A tyrosine on a helix near the C-terminus marked the site on ribosome-binding factor A from Eubacteriales, a surface that also took in nearby strands and a charged loop. Every structure and binding effect below came from computed models of the complex, and none was measured.

Target: MANYRGGRINEEVRREISVIIRDEIKDPRMTAMVSITAVKVTKDLRYAKVFVSIFGKNEDEKNETFAALKSASGYIRKEIGQRINLRNTPQILFELDDSISYSMKIEELIEKAKEK

Starting minibinder, 85 residues: SLYEKIANFFGIPVDILKEAVESGNYQELVNQMRENKDKEVEEKRELFKKAGNEDEDLMEMVEEDLNKNFQKFTYNLFEIIKFLQ

This is the structural model for those sequences.
Amino acid sequence: MANYRGGRINEEVRREISVIIRDEIKDPRMTAMVSITAVKVTKDLRYAKVFVSIFGKNEDEKNETFAALKSASGYIRKEIGQRINLRNTPQILFELDDSISYSMKIEELIEKAKEK
Amino acid sequence: SLYEKIANFFGIPVDILKEAVESGNYQELVNQMRENKDKEVEEKRELFKKAGNEDEDLMEMVEEDLNKNFQKFTYNLFEIIKFLQ
Repeated sequence: MANYRGGRINEEVRREISVIIRDEIKDPRMTAMVSITAVKVTKDLRYAKVFVSIFGKNEDEKNETFAALKSASGYIRKEIGQRINLRNTPQILFELDDSISYSMKIEELIEKAKEK
Repeated sequence: SLYEKIANFFGIPVDILKEAVESGNYQELVNQMRENKDKEVEEKRELFKKAGNEDEDLMEMVEEDLNKNFQKFTYNLFEIIKFLQ
């Protein structure tokens, strides 16, 4: 049995999901820009956590795009199983990566605290 | 109010934040932050059980992420408190 290393698998899955999200999801709710910031696949290959940043015009557009991603997770899993030779095809679990928004909010709070 | 904004962002009661800032007594703040982390870990465990996912590797990965977030929240909250004092 081949041993998969987490870093190679994570990157391979990230690349293929990036292509699928950019070119192959036709859900009309996919209106915001989506970027994959990280992929973490479990050692047994049963799950892949996919962290995404979504850049929409407002919270509603962001939420609708994220919902479209989640509804497409079964399709994405099927495509990953066809494109990557893995002993198990992981279930895709999307999570929002709000690190940029978090950092901006922290900077705002720090600046306000300094004004006290 | 700024205290309310900070308290809401970090998920802590505003009176506990005020006591930490005004008195330098951080015990209740630390206790609250630890309780918030523990509650989040338990909530994630329950969600995985309901989905039929008792995968130890997935849960270990989730707990690692929650620990990193807890460290980040703690660091940033105390940085903000320094400026309020």

The first mutant put tryptophan in place of the binder's Phe9, in helix 1, and aspartate in place of its loop residue Asn53. The start, serving as baseline, had no reliable pose from which to read contacts. Owing to these swaps, the predicted complex weakened. The pose stayed uncertain and offered no explanation.

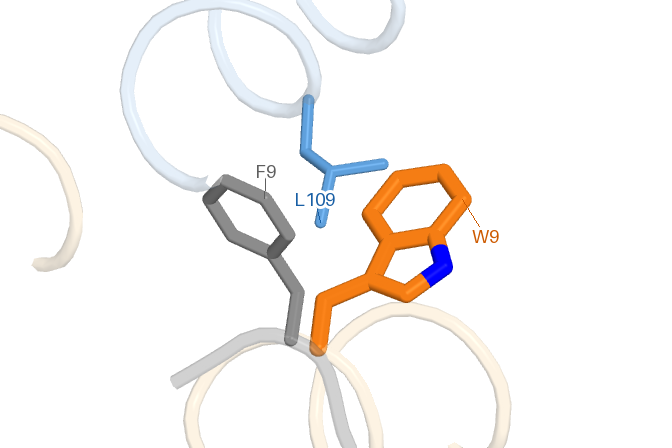
Tryptophan in place of Phe9 near target Leu109, with the old side chain gray, the new one orange and the target blue. In every panel, a dashed line is a polar contact in that particular model; the text goes by what most predictions agree on, which may be fewer bonds.

Glutamate in place of Lys5 (helix 1) and threonine in place of Asp55 (loop) also went into the start. The predicted verdict was a large gain, and this became the baseline. Binder Glu5 formed salt bridges with target Lys105 and Lys112 and touched Leu109, despite nearby Glu108, while binder Thr55 met target Arg46. Reversing a charge beside two lysines plausibly helped, though neither swap was tested alone.

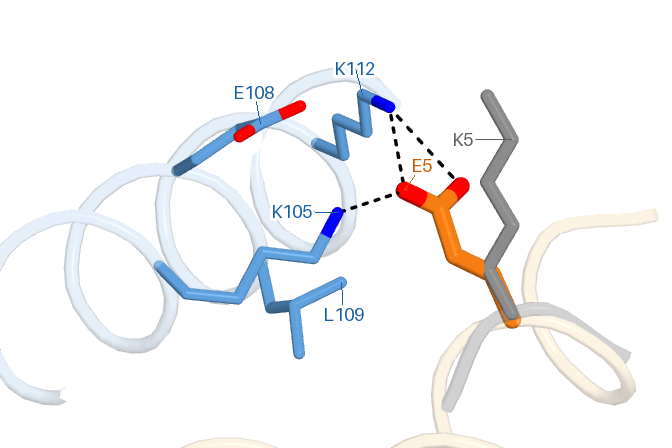
Glutamate in place of Lys5, with target Lys105, Glu108, Leu109 and Lys112.

Aspartate in place of that bridging Glu5 came with alanine in place of Phe9, whose ring lay against target Tyr102, Lys105, Ile106 and Leu109. With both, affinity was expected to decrease. Asp5 kept only the bridge to target Lys112, and Ala9 grazed target Leu109, suggesting that the shorter side chains lacked reach.

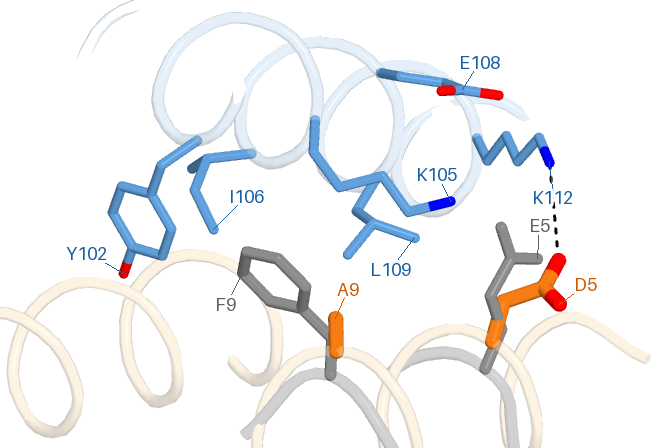
Aspartate in place of Glu5 and alanine in place of Phe9, with target Tyr102, Lys105, Leu109 and Lys112.

Valine went in place of Phe10 (helix 1) and phenylalanine in place of Asn76 (helix 4). Both originals touched target Ile106, and Asn76 hydrogen-bonded to target Tyr102. In their replacements' presence, modelled binding appeared diminished. Val10 made no lasting contact, while Phe76 met target Ile106, Leu109 and Ile110. The added nonpolar packing apparently did not repay the losses.

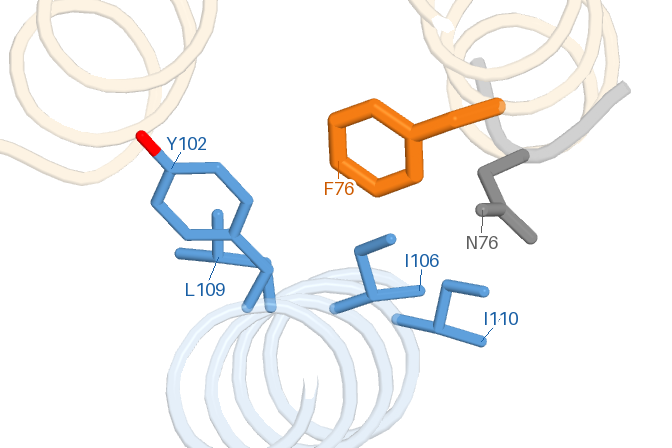
Phenylalanine in place of Asn76, with target Tyr102, Ile106, Leu109 and Ile110.

Arginine in place of Ile6, a helix 1 partner of target Leu109, accompanied isoleucine in place of Thr55, which touched target Arg46. Owing to the pair, the computed complex weakened sharply. No dependable pose remained, perhaps because a charge had entered a hydrophobic contact.

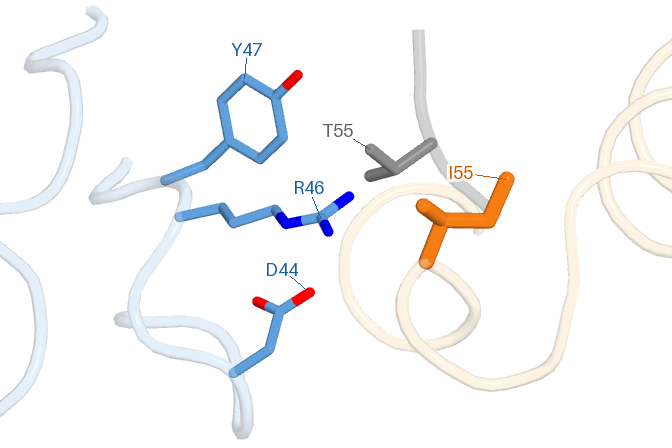
Isoleucine in place of Thr55, with target Asp44, Arg46 and Tyr47.

The next mutant had isoleucine in place of Phe9, against the target helix, and phenylalanine in place of Met61, which reached from helix 4 to target Lys40, Val41, Thr42 and Lys49. The predicted verdict was a heavy loss. The binder could no longer be placed reliably, possibly because both halves of the interface were disturbed.

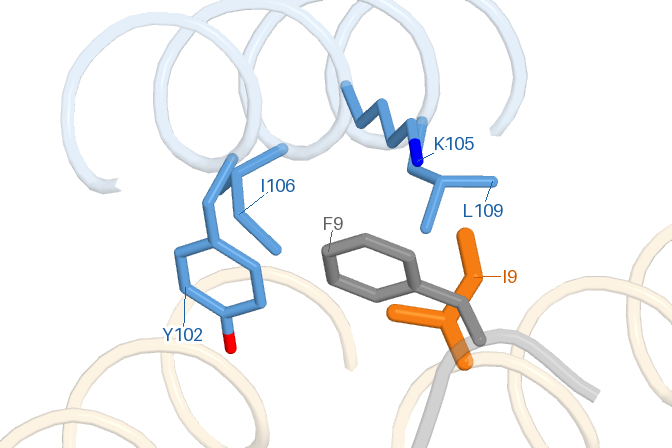
Isoleucine in place of Phe9, with target Tyr102, Lys105, Ile106 and Leu109.

Tyrosine in place of Phe10, beside target Ile106, was paired with proline in place of Phe73, which leaned on target Tyr102. With these, affinity was expected to fall steeply. Tyr10 only brushed its partner and Pro73 held no contact. Proline lacks a backbone amide hydrogen and may have distorted helix 4.

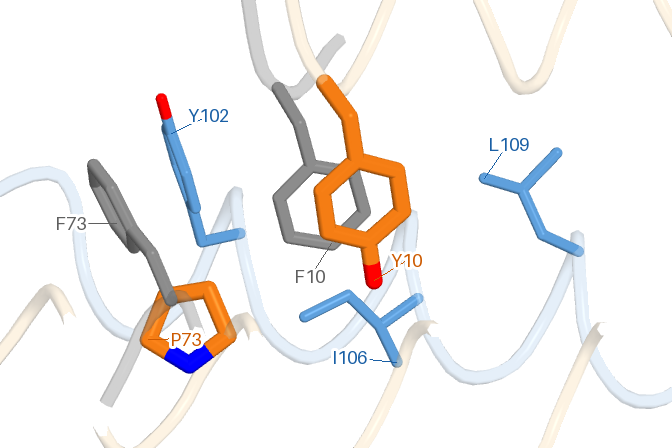
Tyrosine in place of Phe10 and proline in place of Phe73, with target Tyr102, Ile106 and Leu109.

Valine went in place of Phe48 (helix 3), which skimmed target Leu93, and lysine in place of Asp57 (helix 4), which touched target Thr42 and hydrogen-bonded to the backbone of target Asp44. With both present, predicted binding appeared greatly diminished. Neither new residue engaged the target steadily, so a looser hold on its loop may have contributed.

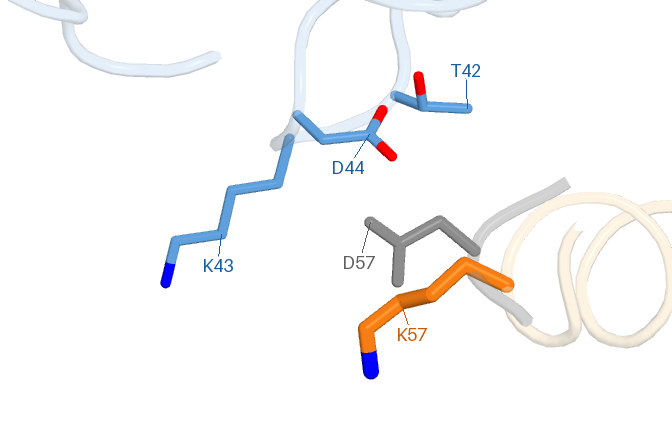
Lysine in place of Asp57, with target Thr42, Lys43 and Asp44.

Glutamate in place of Ile6, the neighbor of target Leu109, was tried alone. Owing to this swap, the modelled complex weakened severely. It again lacked a trustworthy pose, as with arginine, suggesting that this position needed a nonpolar side chain.

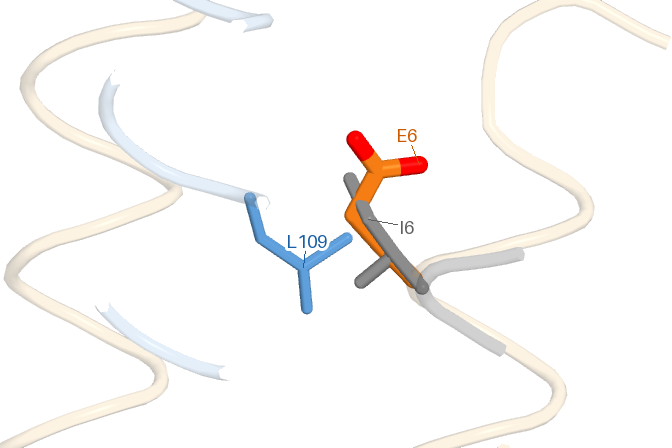
Glutamate in place of Ile6, with target Leu109.

Another single swap put tyrosine in place of Asp57, against target Thr42 and Asp44. The computed verdict was neutral, and the baseline stood. The ring lay along target Thr42, Lys43 and Asp44. That packing, with relief from like-charge repulsion, may have offset the lost hydrogen bond.

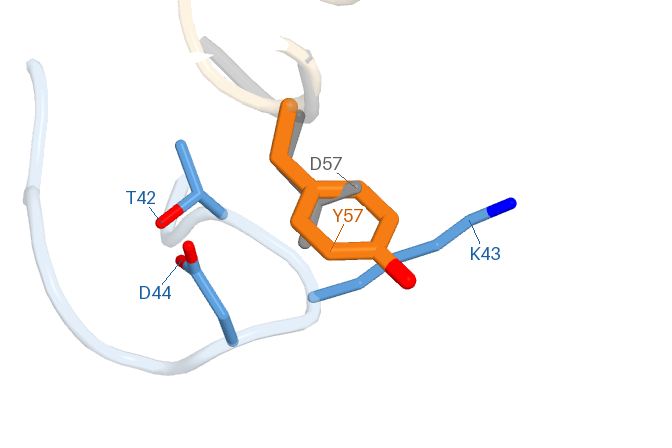
Tyrosine in place of Asp57, with target Thr42, Lys43 and Asp44.

On helix 4, arginine went in place of Glu60, which had no regular partner, and glycine in place of Lys72, which rested on target Tyr102. Affinity was expected to stay about the same. Arg60 remained unengaged and Gly72 scarcely reached the tyrosine, so the lysine's contact probably mattered little.

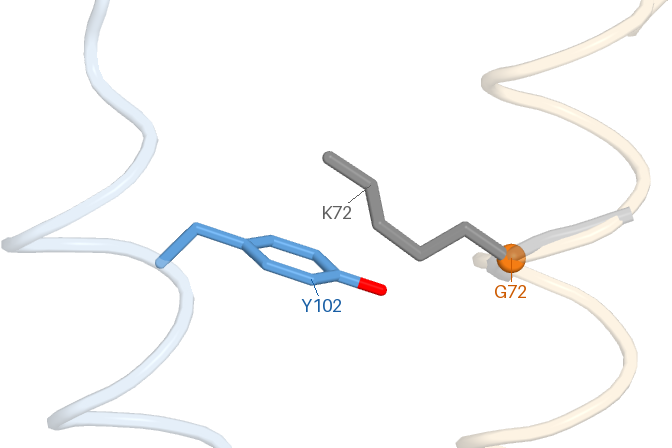
Glycine in place of Lys72, with target Tyr102.

Glycine in place of Glu54 changed a loop residue with no persistent target contact. In its presence, predicted binding appeared enhanced, and the swap joined the baseline. Gly54 only brushed target Asp44, Arg46 and Tyr47, while binder Asn53 lost its hydrogen bonds to that tyrosine. These contacts did not explain the gain, though glycine may have eased the turn.

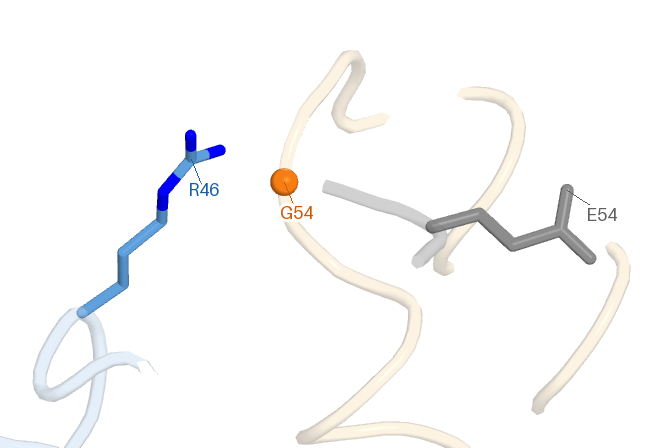
Glycine in place of Glu54, with target Arg46.

Tyrosine in place of Phe9, on the target helix, came with phenylalanine in place of Leu58 (helix 4), which nestled among target Thr42, Tyr47, Lys49 and Leu93. Owing to these swaps, the predicted complex weakened greatly. Tyr9 lost target Ile106 and Phe58 lost target Lys49, suggesting that the larger side chains fitted less well.

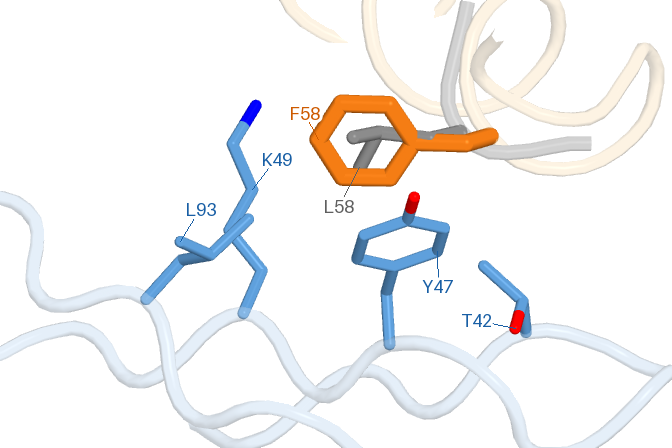
Phenylalanine in place of Leu58, with target Thr42, Tyr47, Lys49 and Leu93.

Isoleucine in place of Phe9 returned, now with alanine in place of Asp57, which gripped the target loop. The modelled verdict was a loss. Ile9 missed target Tyr102 and Ile106, both reached by the ring, and Ala57 kept only target Thr42. Reduced coverage at either spot could have been responsible.

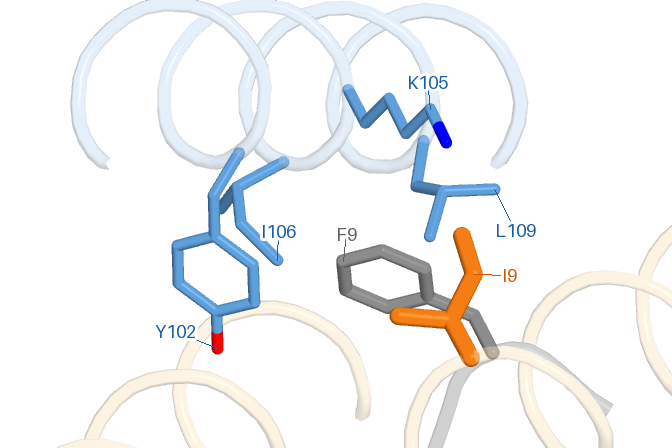
Isoleucine in place of Phe9, with target Tyr102, Lys105, Ile106 and Leu109.

Methionine in place of Phe10 and aspartate in place of Phe73 replaced rings touching target Ile106 and Tyr102, respectively. With the pair, affinity was expected to increase, and both entered the baseline. Met10 touched those residues lightly, while Asp73 hydrogen-bonded to the tyrosine. A polar partner plausibly suited its hydroxyl, although the credit could not be divided.

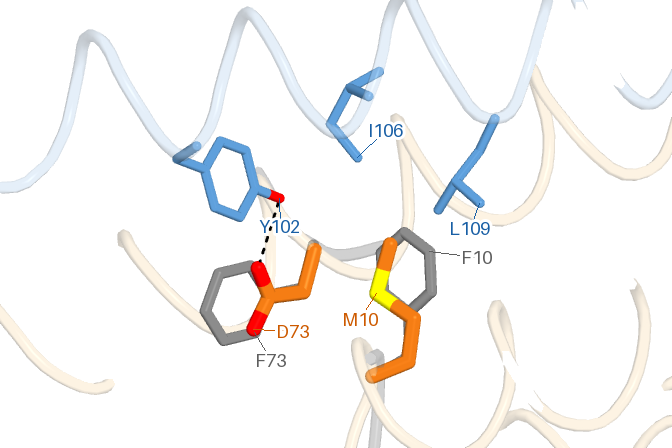
Methionine in place of Phe10 and aspartate in place of Phe73, with target Tyr102, Ile106 and Leu109.

Tyrosine in place of Asp57, at the target loop, was combined with histidine in place of Met61, which spanned target Lys40, Thr42 and Lys49. In their presence, computed binding appeared much diminished. Tyr57 shifted toward target Arg46 and Tyr47, and His61 retained only target Thr42. Because the tyrosine swap had been neutral on an earlier baseline, losing the flexible methionine was the likelier cause.

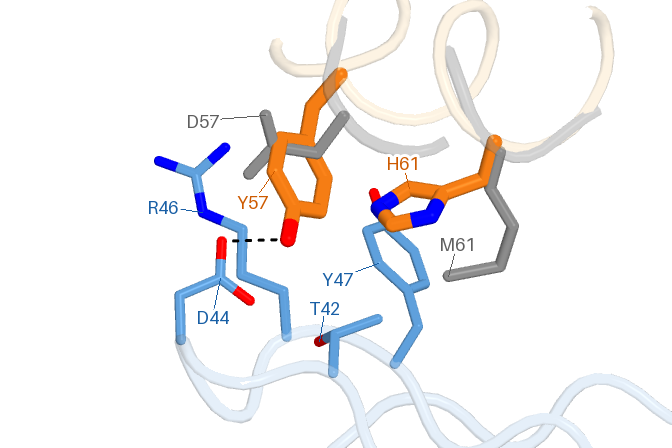
Tyrosine in place of Asp57 and histidine in place of Met61, with target Thr42, Asp44, Arg46 and Tyr47.

Phenylalanine went in place of Leu84, which met target Ala113 from the end of helix 4. The predicted complex held about as before. The ring kept the same partner, so its extra bulk apparently added nothing.

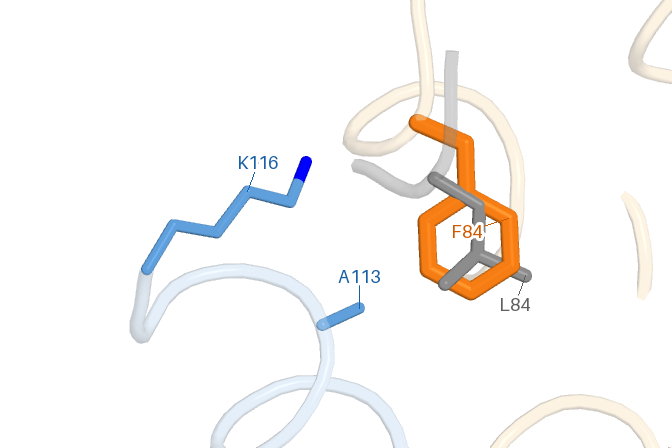
Phenylalanine in place of Leu84, with target Ala113 and Lys116.

Isoleucine in place of Leu2 altered a helix 1 contact with target Lys112 and Ala113. The predicted verdict was neutral. Ile2 kept only the lysine, and binder Glu5 lost its bridge to target Lys105 while settling against target Lys112. This edge seemed to tolerate some rearrangement.

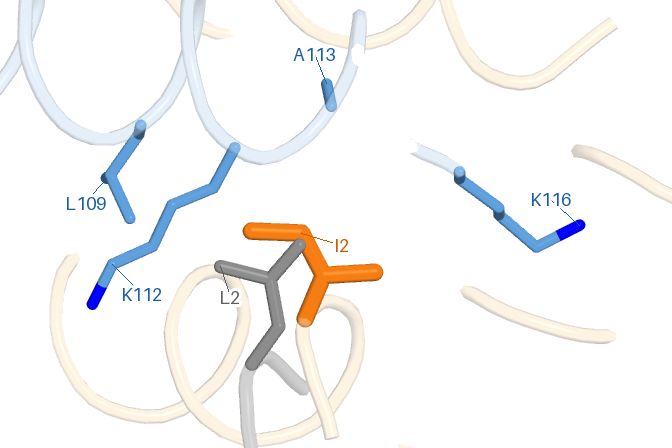
Isoleucine in place of Leu2, with target Leu109, Lys112, Ala113 and Lys116.

Leucine went in place of both Glu5, the bridge to target Lys105 and Lys112, and Phe83 (helix 4), which covered target Ile110, Ala113 and Lys114. With these swaps, affinity was expected to drop sharply. Leu83 kept the ring's partners, but Leu5 merely grazed target Leu109 and Lys112, pointing to the lost salt bridges as the likelier cause.

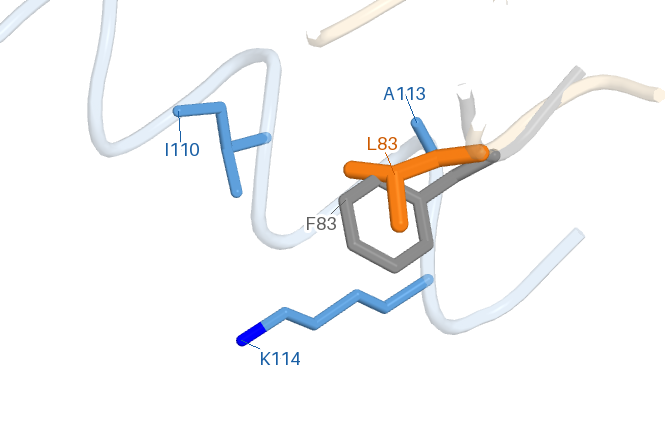
Leucine in place of Phe83, with target Ile110, Ala113 and Lys114.

The best design overall carried Glu5, Met10, Gly54, Thr55 and Asp73. It ranked far above the start and had a confidently predicted interface.

Its sequence: SLYEEIANFMGIPVDILKEAVESGNYQELVNQMRENKDKEVEEKRELFKKAGNGTEDLMEMVEEDLNKNFQKDTYNLFEIIKFLQ

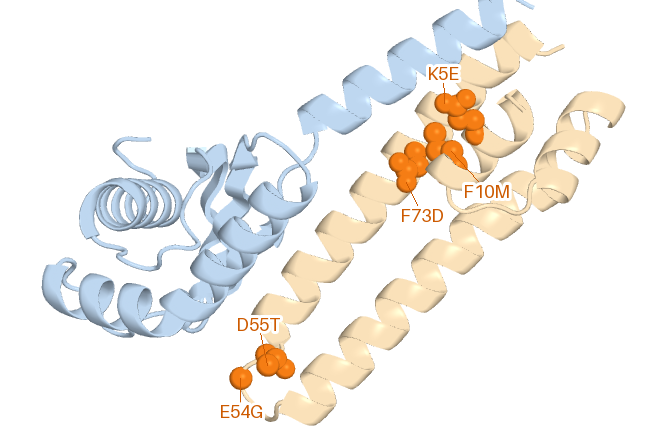
The whole final complex, with the target pale blue, the binder pale orange and side chains that differ from the start as orange spheres.

Along the target helix, the predictions favored nonpolar packing edged with polar partners. That meant binder Ile6 on target Leu109, binder Phe9 spanning target Tyr102 to Leu109, and a glutamate at binder position 5, long enough to reach target Lys105 and Lys112. Binder Asp73 and Asn76 supplied hydrogen bonds to target Tyr102, while binder Ile80 and Phe83 packed farther along the helix.

At the strands and loop, they favored the binder's aliphatic Leu58 and flexible Met61, with glycine at 54 and either aspartate or tyrosine at 57. Binder Asp65, never varied, paired with target Lys40 and Lys49. Binder positions 2, 60, 72 and 84 tolerated the swaps tried. The clearest thing to avoid was charge at binder position 6. Paired swaps also argued, less directly, against replacing Phe9, shortening or neutralizing Glu5, rings at 58 or 61, lysine at 57 and proline within helix 4.